# Mutations in a nanobody modeled against a bacterial DUF4406 domain-containing protein

Target sequence: MGGCKIKERIYISGAITGTFDYIDRFAKAQKRLEEQGYSVINPVSVNSAMPNDTSYEEYMEMAFTMLGMCGSIYMLSGWEKSCGANREYGYALAKDKIIIMEEAE

Starting nanobody (numbered sequentially): EVQLVESGGGLVQAGGSLRLSCAASGFTSGPRNMYWYRQAPGKEREWVAAINTSGYALYADSVKGRFTISRDNSKNTVYLQMNSLKPEDTAVYYCNVIVLESGGGFGNYWGQGTQVTVSS

Structure prediction before any mutation:
């Protein structure tokens, strides 16, 4: 059996709360990363299926599980203002994941 | 104090090869992620390659298949083997490392850069 190329799995992290455009920003980032050959976990897409009473800590547990499945994390510009993204960044550093930053502009 | 020393830059003809090195020192525990970035004149600094502590590597699309990042953890040194060089690879190349600080946080450090010039 010949080898097959396994796509790098990457998790998108960024600010959600207090923005109107986050769905679009995550979707655009996903498209760009897929064009570069990544297998992408977009938490906005996954979280949209959750019941309305899902708590912040339940979303964070889901986020750490999804990120745990990934070798790398993609930090959207402006992530520094997001509590959730900062938690994901710290997790990625502790777990030796490769951190890739979106360029501002 | 943390120091990063890049070397290995130079002038090379298109299609040629260079090997960059960056030795990191002055920290209490070894570097975590290590990176190469580059900056061409008049352009923004761009990511080129990254490697984690176990040697797993990722590359910018523009260099995949031509560049190989590697590291020697015993020397706290990261390397960039650059093959099939093109004039558009002309830039100052910077190494960048993330280290665990003695106080429990993380530090992000940059080298001074080494010039790579690829002539057509």
């Amino acid at each position: 059996m010949g080898g097959c190329k396994i796509k790098e799995r990457i998790y998108i992290s960024g600010a959600i709360t207090g923005t109107f455009d986050y769905i679009d920003r995550f979707a655009k980032a996903q498209k760009r990363l897929e064009e570069q050959g990544y297998s992408v976990i977009n938490p906005v897409s996954v979280n949209s299926a959750m019941p309305n009473d899902t708590s912040y800590e339940e979303y964070m547990e889901m986020a750490f599980t999804m990120l745990g499945m990934c070798g790398s994390i993609y930090m959207l510009s402006g992530w520094e203002k997001s509590c959730g993204a900062n938690r994901e960044y710290g997790y990625a550093l502790a777990k030796d994941k490769i951190i890739i930053m979106e360029e501002a502009e | 104090e943390v120091q990063l020393v890049e070397s290995g830059g130079g002038l090379v003809q298109a299609g040629g090869s260079l090997r960059l090195s960056c030795a990191a020192s002055g920290f209490t525990s070894g570097p975590r992620n290590m990176y190469w970035y580059r900056q061409a004149p008049g352009k923004e600094r761009e990511w080129v390659a990254a490697i984690n502590t176990s040697g797993y590597a990722l590359y910018a699309d523009s260099v995949k298949g031509r560049f190989t990042i590697s590291r020697d953890n015993s020397k706290n040194t990261v390397y960039l083997q650059m093959n099939s060089l093109k004039p558009e690879d002309t830039a100052v190349y910077y190494c960048n490392v993330i280290v665990l600080e003695s106080g429990g946080g993380f530090g992000n450090y940059w080298g001074q850069g080494t010039q790579v010039t690829v002539s057509s």

All structures and outcomes were computed rather than measured, so every effect on binding is a prediction.

## N52L

In the starting design, which served as the first reference, N52 of CDR2 lay against target D96 and hydrogen-bonded to its backbone. N52L was predicted to be severely damaging, and the mutant could not be placed reliably on the target. Leucine is similar in size but has no amide, so losing the hydrogen bond was a likely cause.

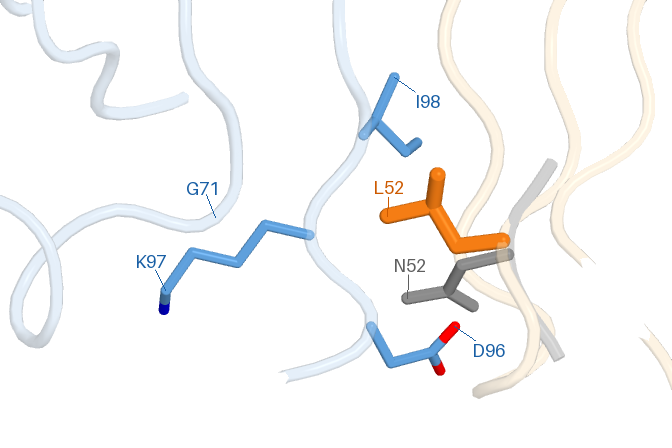
N52L overlaid on the reference pose near target G71 and D96–I98, with the old side chain gray, the new one orange and target residues blue. Each close-up shows one of several predicted models, with close polar atoms joined by dashes; only those that persist from model to model count as bonds in the text.

## T53N

The neighboring CDR2 residue, T53, contacted target D96 and hydrogen-bonded to it through both backbone and side chain. T53N was expected to reduce affinity sharply. No dependable binding mode emerged. Although asparagine is also polar, its longer side chain may not reproduce the geometry of the threonine hydroxyl.

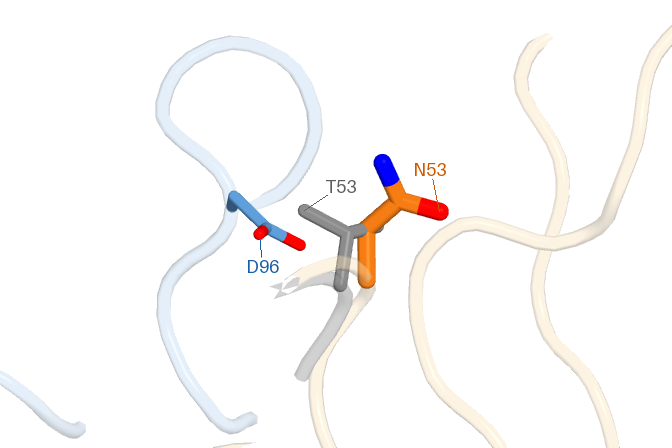
T53N beside target D96.

## F106Y

F106 of CDR3 rested on L93, in a target helix. F106Y was predicted to be advantageous, and the mutant became the reference. Tyrosine kept the L93 contact without gaining a partner, so the contacts did not explain the benefit.

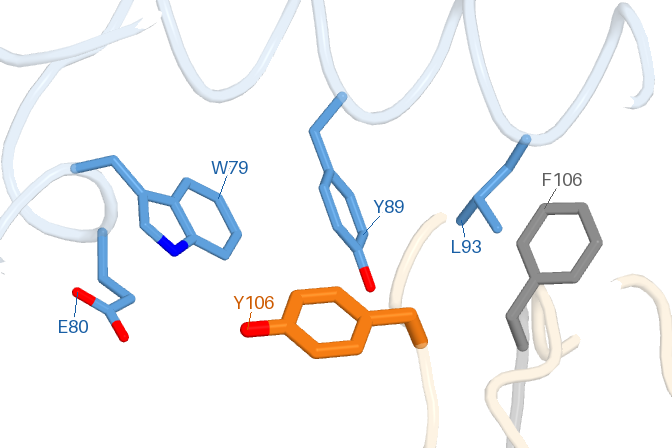
F106Y with target W79, E80, Y89 and L93.

## S54Y and L100F

S54 of CDR2 only grazed target D96, while L100 of CDR3 had no persistent partner. With aromatic residues at both positions, the mutant was expected to be a weaker binder and was set aside. Y54 lay against target D96, F100 reached L93 and A94, and binder A50 contacted target I98. The extra contacts evidently did not help, perhaps because covering an aspartate with a ring carries a desolvation cost.

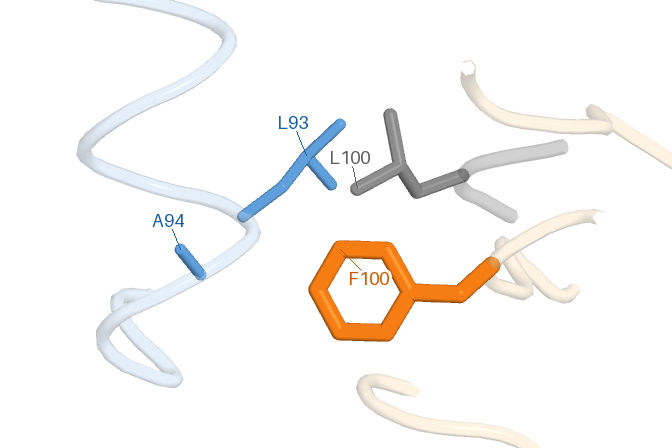
L100F near target L93 and A94.

## R32K, T53N, Y56R and L58F

R32 of CDR1 hydrogen-bonded to the backbone of target L93. In CDR2, T53 bonded to target D96, Y56 bonded to E8, and both Y56 and L58 touched E8 and I98. Together, the four mutations were expected to reduce affinity, and the reference was kept.

R56 formed a salt bridge with target E8, F58 added Y38, and binder N33 gained contacts with D96 and I98. However, K32 disengaged, N53 scarcely reached D96, and the unchanged N52 lost its hold on that residue. Disruption around D96 probably outweighed the gains, although this mutant, unlike T53N alone, retained a defined pose.

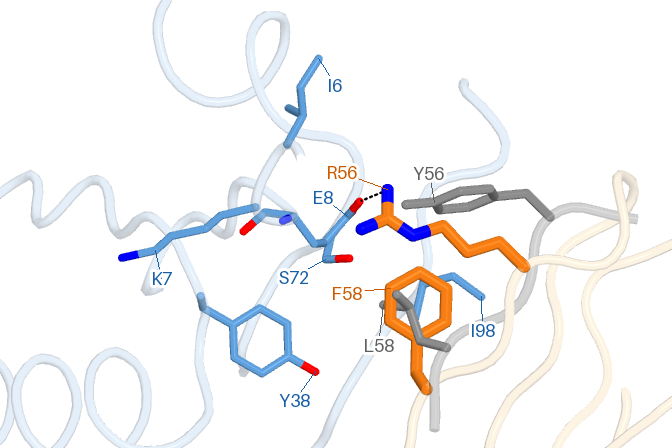
Y56R and L58F among target E8, Y38, S72 and I98.

## T53I, S54L, A57G and Y106F

In CDR2, T53 hydrogen-bonded to target D96, while S54 and A57 made only glancing contact with D96 and I98, respectively. Y106 of CDR3 rested on target L93. The combination was predicted to be highly damaging and gave no credible complex. Isoleucine removed the hydroxyl at position 53, and Y106F undid an earlier gain. Either could have contributed, as could the other two mutations.

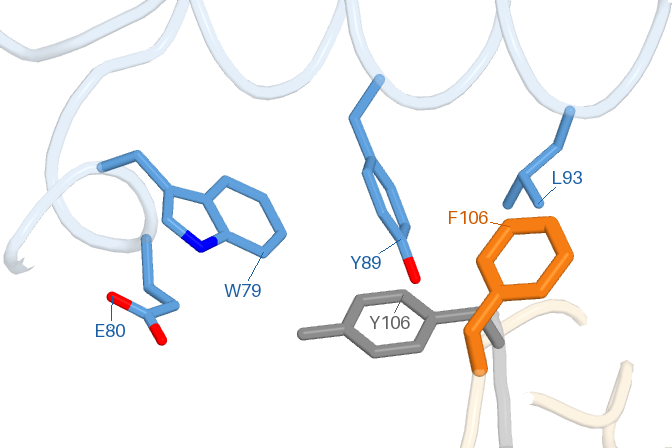
Y106F with target W79, E80, Y89 and L93.

## R32S

R32 of CDR1 donated a hydrogen bond to the backbone of target L93. R32S was predicted to be tolerated, with essentially no change in affinity, and the reference retained arginine. Serine only brushed target L93 and D96, and framework E44 no longer sat near the like-charged target E103. The arginine bond thus appeared dispensable, unless reduced repulsion offset its loss.

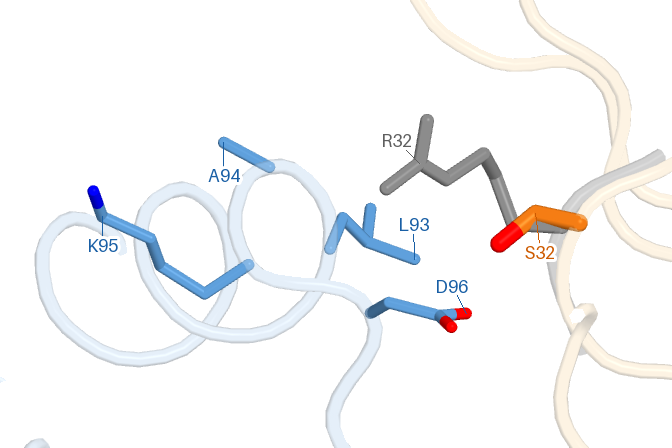
R32S beside target L93–D96.

## G30P, N33Q, L100R and G105R

N33 of CDR1 hydrogen-bonded to the backbone of target K97, whereas G30 of CDR1 and L100 and G105 of CDR3 had no lasting target contacts. This mutant was expected to be a stronger binder and became the reference.

Q33 bonded to the backbones of both A92 and K97 and lay against D96 and K97. Binder A50, Y56 and L58 also picked up target I98, G71 and Y38, respectively. The extra reach of glutamine was a plausible explanation, but it was not tested alone. P30, R100 and R105 made no stable contacts, yet could have influenced loop shape or overall charge.

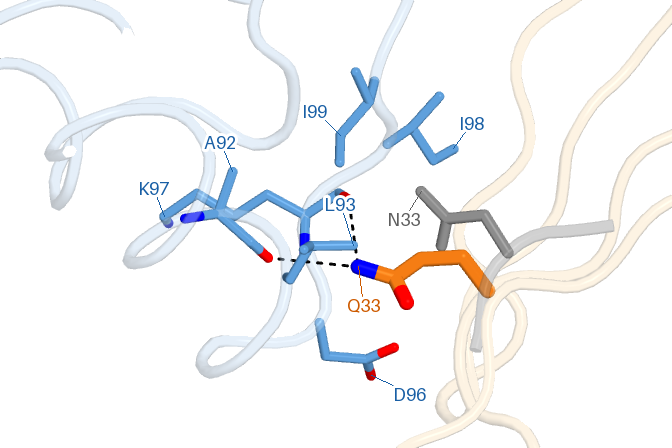
N33Q with target A92, L93 and D96–I99.

## Y35F and I51L

Y35 of CDR1 hydrogen-bonded to the backbone of I99 in a target strand, and I51 of CDR2 was in marginal contact with target I98. The pair was expected to reduce affinity greatly, and the position of the nanobody became uncertain. Phenylalanine lacks the hydroxyl needed for the I99 bond, which suggested a cause, although I51L might also have disturbed CDR2.

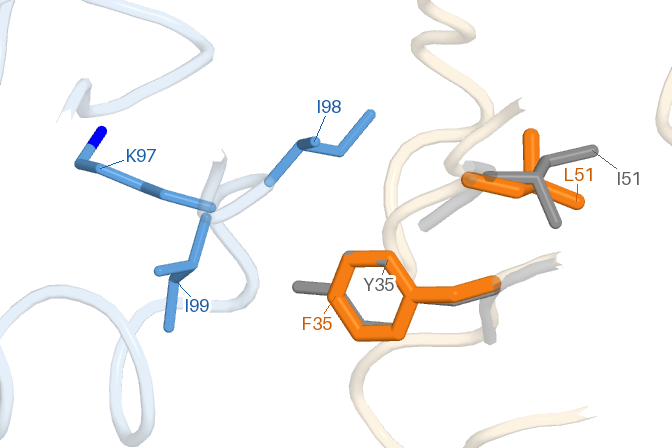
Y35F and I51L overlaid on the reference pose near target K97–I99.

## Y35Q and A50F

Here the I99-bonding Y35 was replaced along with A50, a CDR2 residue that sat against target I98. The mutant was expected to be a much weaker binder, with no trustworthy docking arrangement. Glutamine may have been too short to replace tyrosine, and phenylalanine too large for the space occupied by alanine.

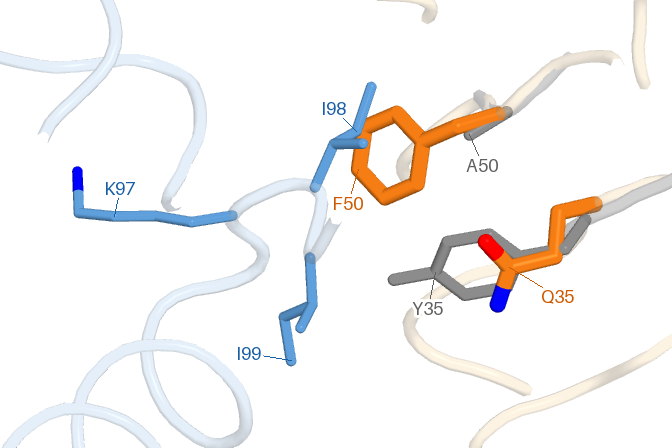
Y35Q and A50F overlaid on the reference pose near target K97–I99.

## P30G, Q33N, R105G and Y106F

These mutations restored four starting residues in CDR1 and CDR3. Q33 had bonded to the target backbone at A92 and K97, Y106 had touched L93, and P30 and R105 had no regular partners. The reversion was predicted to be strongly damaging and was not adopted.

N33 kept only the K97 bond, and binder Y56 lost target G71, although F106 added Y89 and Y35 settled against I99. This was consistent with a role for glutamine at 33 and tyrosine at 106, without separating them from the other reversions.

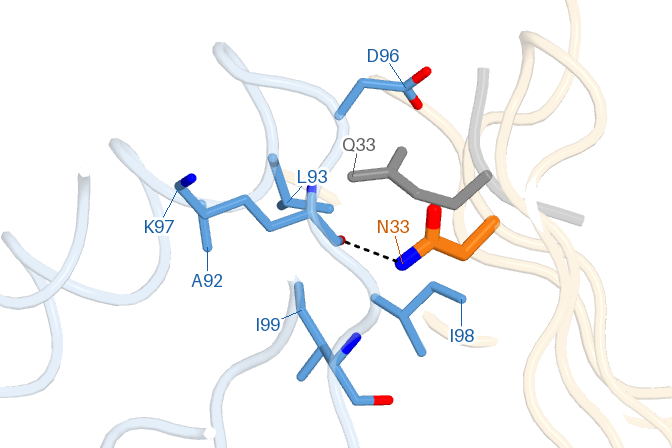
Q33N with target A92, L93 and D96–I99.

## N52H and L58N

Within CDR2, N52 bonded to the backbone of target D96, and L58 covered target E8, Y38 and I98. A large loss of affinity was expected for the double mutant, which had no well-defined pose. Histidine may have fitted poorly beside D96, while asparagine placed a polar group on a partly hydrophobic patch.

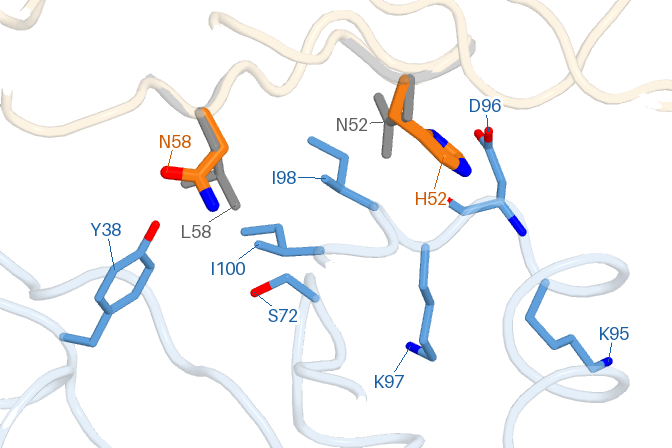
N52H and L58N overlaid on the reference pose near target Y38, D96, I98 and I100.

## Y56L and V99A

Y56 of CDR2 hydrogen-bonded to target E8 and contacted E8, G71 and I98, while V99 of CDR3 made no consistent contact. The two mutations were expected to enhance affinity and were carried forward into a new reference. L56 touched the same three residues without the hydrogen bond, and binder R32 gained contact with target A94. Nonpolar packing therefore seemed sufficient at position 56, although V99A may have contributed indirectly.

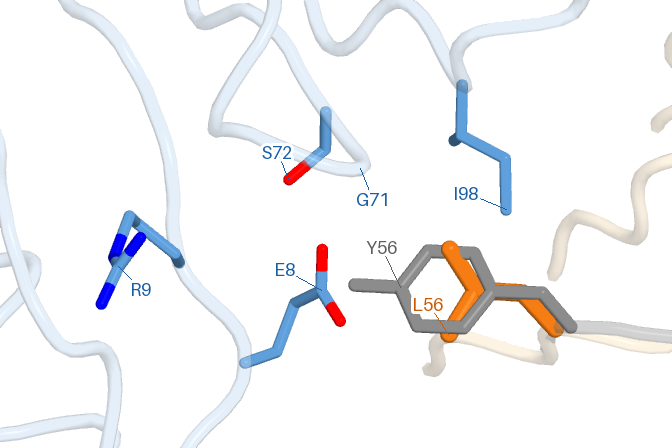
Y56L among target E8, R9, G71, S72 and I98.

## N52H

N52, still bonded to the backbone of target D96, was next changed to histidine alone. The mutation was predicted to be very damaging, and no reliable complex was obtained. Since histidine can form hydrogen bonds, this result and N52L together suggested that the site needs both the polarity and the compact shape of asparagine.

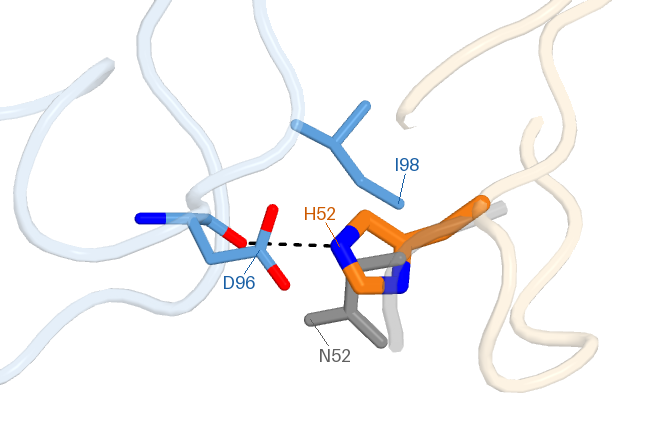
N52H near target D96 and I98.

## Q33Y, N52D, S54T and L56V

Q33 of CDR1 bonded to the target backbone at A92 and K97. In CDR2, N52 bonded to target D96, S54 skimmed it, and L56 contacted E8, G71 and I98. The mutant was expected to be a far weaker binder and could not be docked with confidence. Aspartate at 52 would remove a hydrogen-bond donor and bring a negative charge near D96, while tyrosine could crowd position 33. Neither effect was isolated.

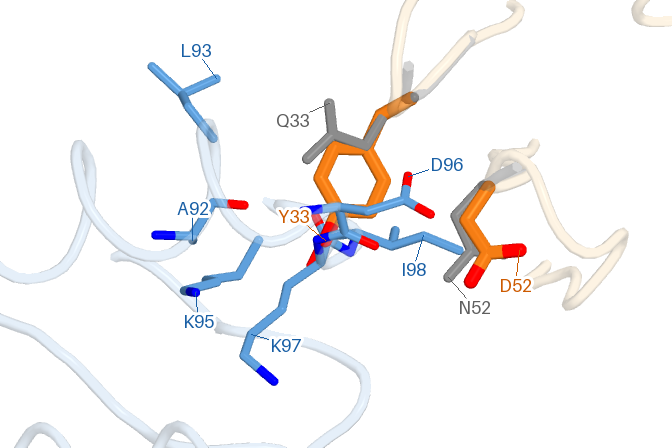
Q33Y and N52D overlaid on the reference pose near target A92, L93 and K95–I98.

## R32G, Y35D, L56Y and Y106R

In CDR1, R32 bonded to the target backbone at L93 and A94, and Y35 at I99. L56 of CDR2 contacted target E8, G71 and I98, and Y106 of CDR3 rested on L93. These mutations were expected to reduce affinity substantially, leaving the reference unchanged.

G32 lost its partners, D35 hardly reached I99, and Y56 regained the E8 bond but lost G71. R106 left L93 for target W79, Y89 and N86, while binder Q33 traded its A92 and K97 bonds for one to I99. The new contacts apparently could not replace the original backbone bonds and L93 packing.

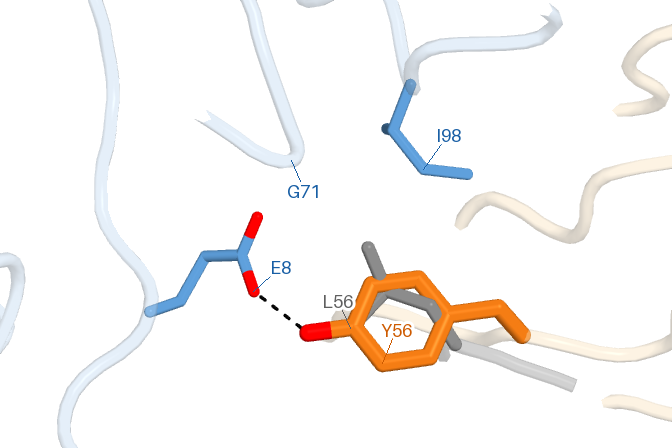
L56Y with target E8, G71 and I98.

## Y35F, L56F, L58V and Y106W

Y35 of CDR1 supplied the bond to target I99, L56 and L58 of CDR2 shared target E8 and I98, and Y106 of CDR3 touched L93. The set was predicted to be severely damaging, and its binding mode was unresolved. Loss of the Y35 hydroxyl was again a candidate cause, though the three size changes could also have spoiled the fit.

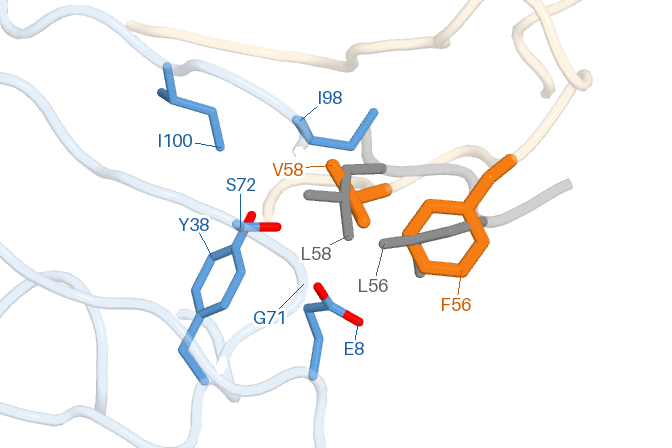
L56F and L58V among target E8, Y38, G71, I98 and I100.

## Final design and target preferences

The best design overall was the Y56L/V99A mutant, which also carried G30P, N33Q, L100R, G105R and F106Y. It had a confidently modeled interface and was expected to be a much stronger binder than the starting nanobody.

Final sequence: EVQLVESGGGLVQAGGSLRLSCAASGFTSPPRQMYWYRQAPGKEREWVAAINTSGLALYADSVKGRFTISRDNSKNTVYLQMNSLKPEDTAVYYCNVIARESGGRYGNYWGQGTQVTVSS

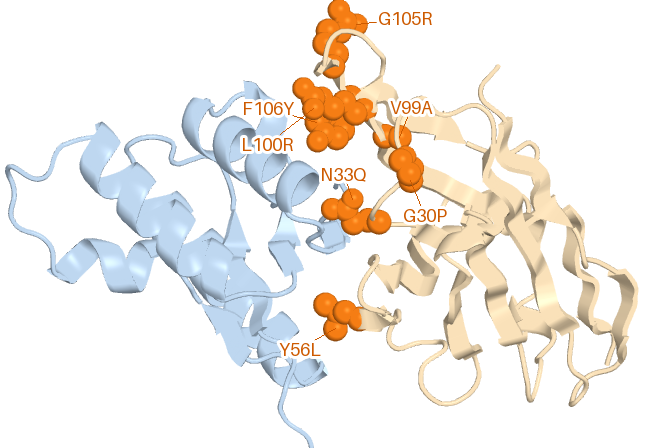
The final complex, with the target pale blue, the nanobody pale orange and side chains that differ from the start shown as orange spheres.

The predictions favored a binder that hydrogen-bonds along the target backbone from A92 to I99 and covers the adjacent hydrophobic side chains. Binder N52 and T53, small polar residues engaging target D96, had the clearest support from single mutations. Glutamine at 33 and tyrosine at 35 supplied further backbone bonds, though both were varied only in combinations.

The favored nonpolar contacts placed binder A50, L56 and L58 around target I98, framework W47 on target I100, and binder I98 and Y106 on target L93. Tyrosine was preferred to phenylalanine at 106, whereas position 32 accepted serine and position 56 did not need a hydrogen bond to E8. The models argued against replacing N52, T53 or Y35, and against adding aromatic bulk or a salt bridge at the expense of the contacts around D96.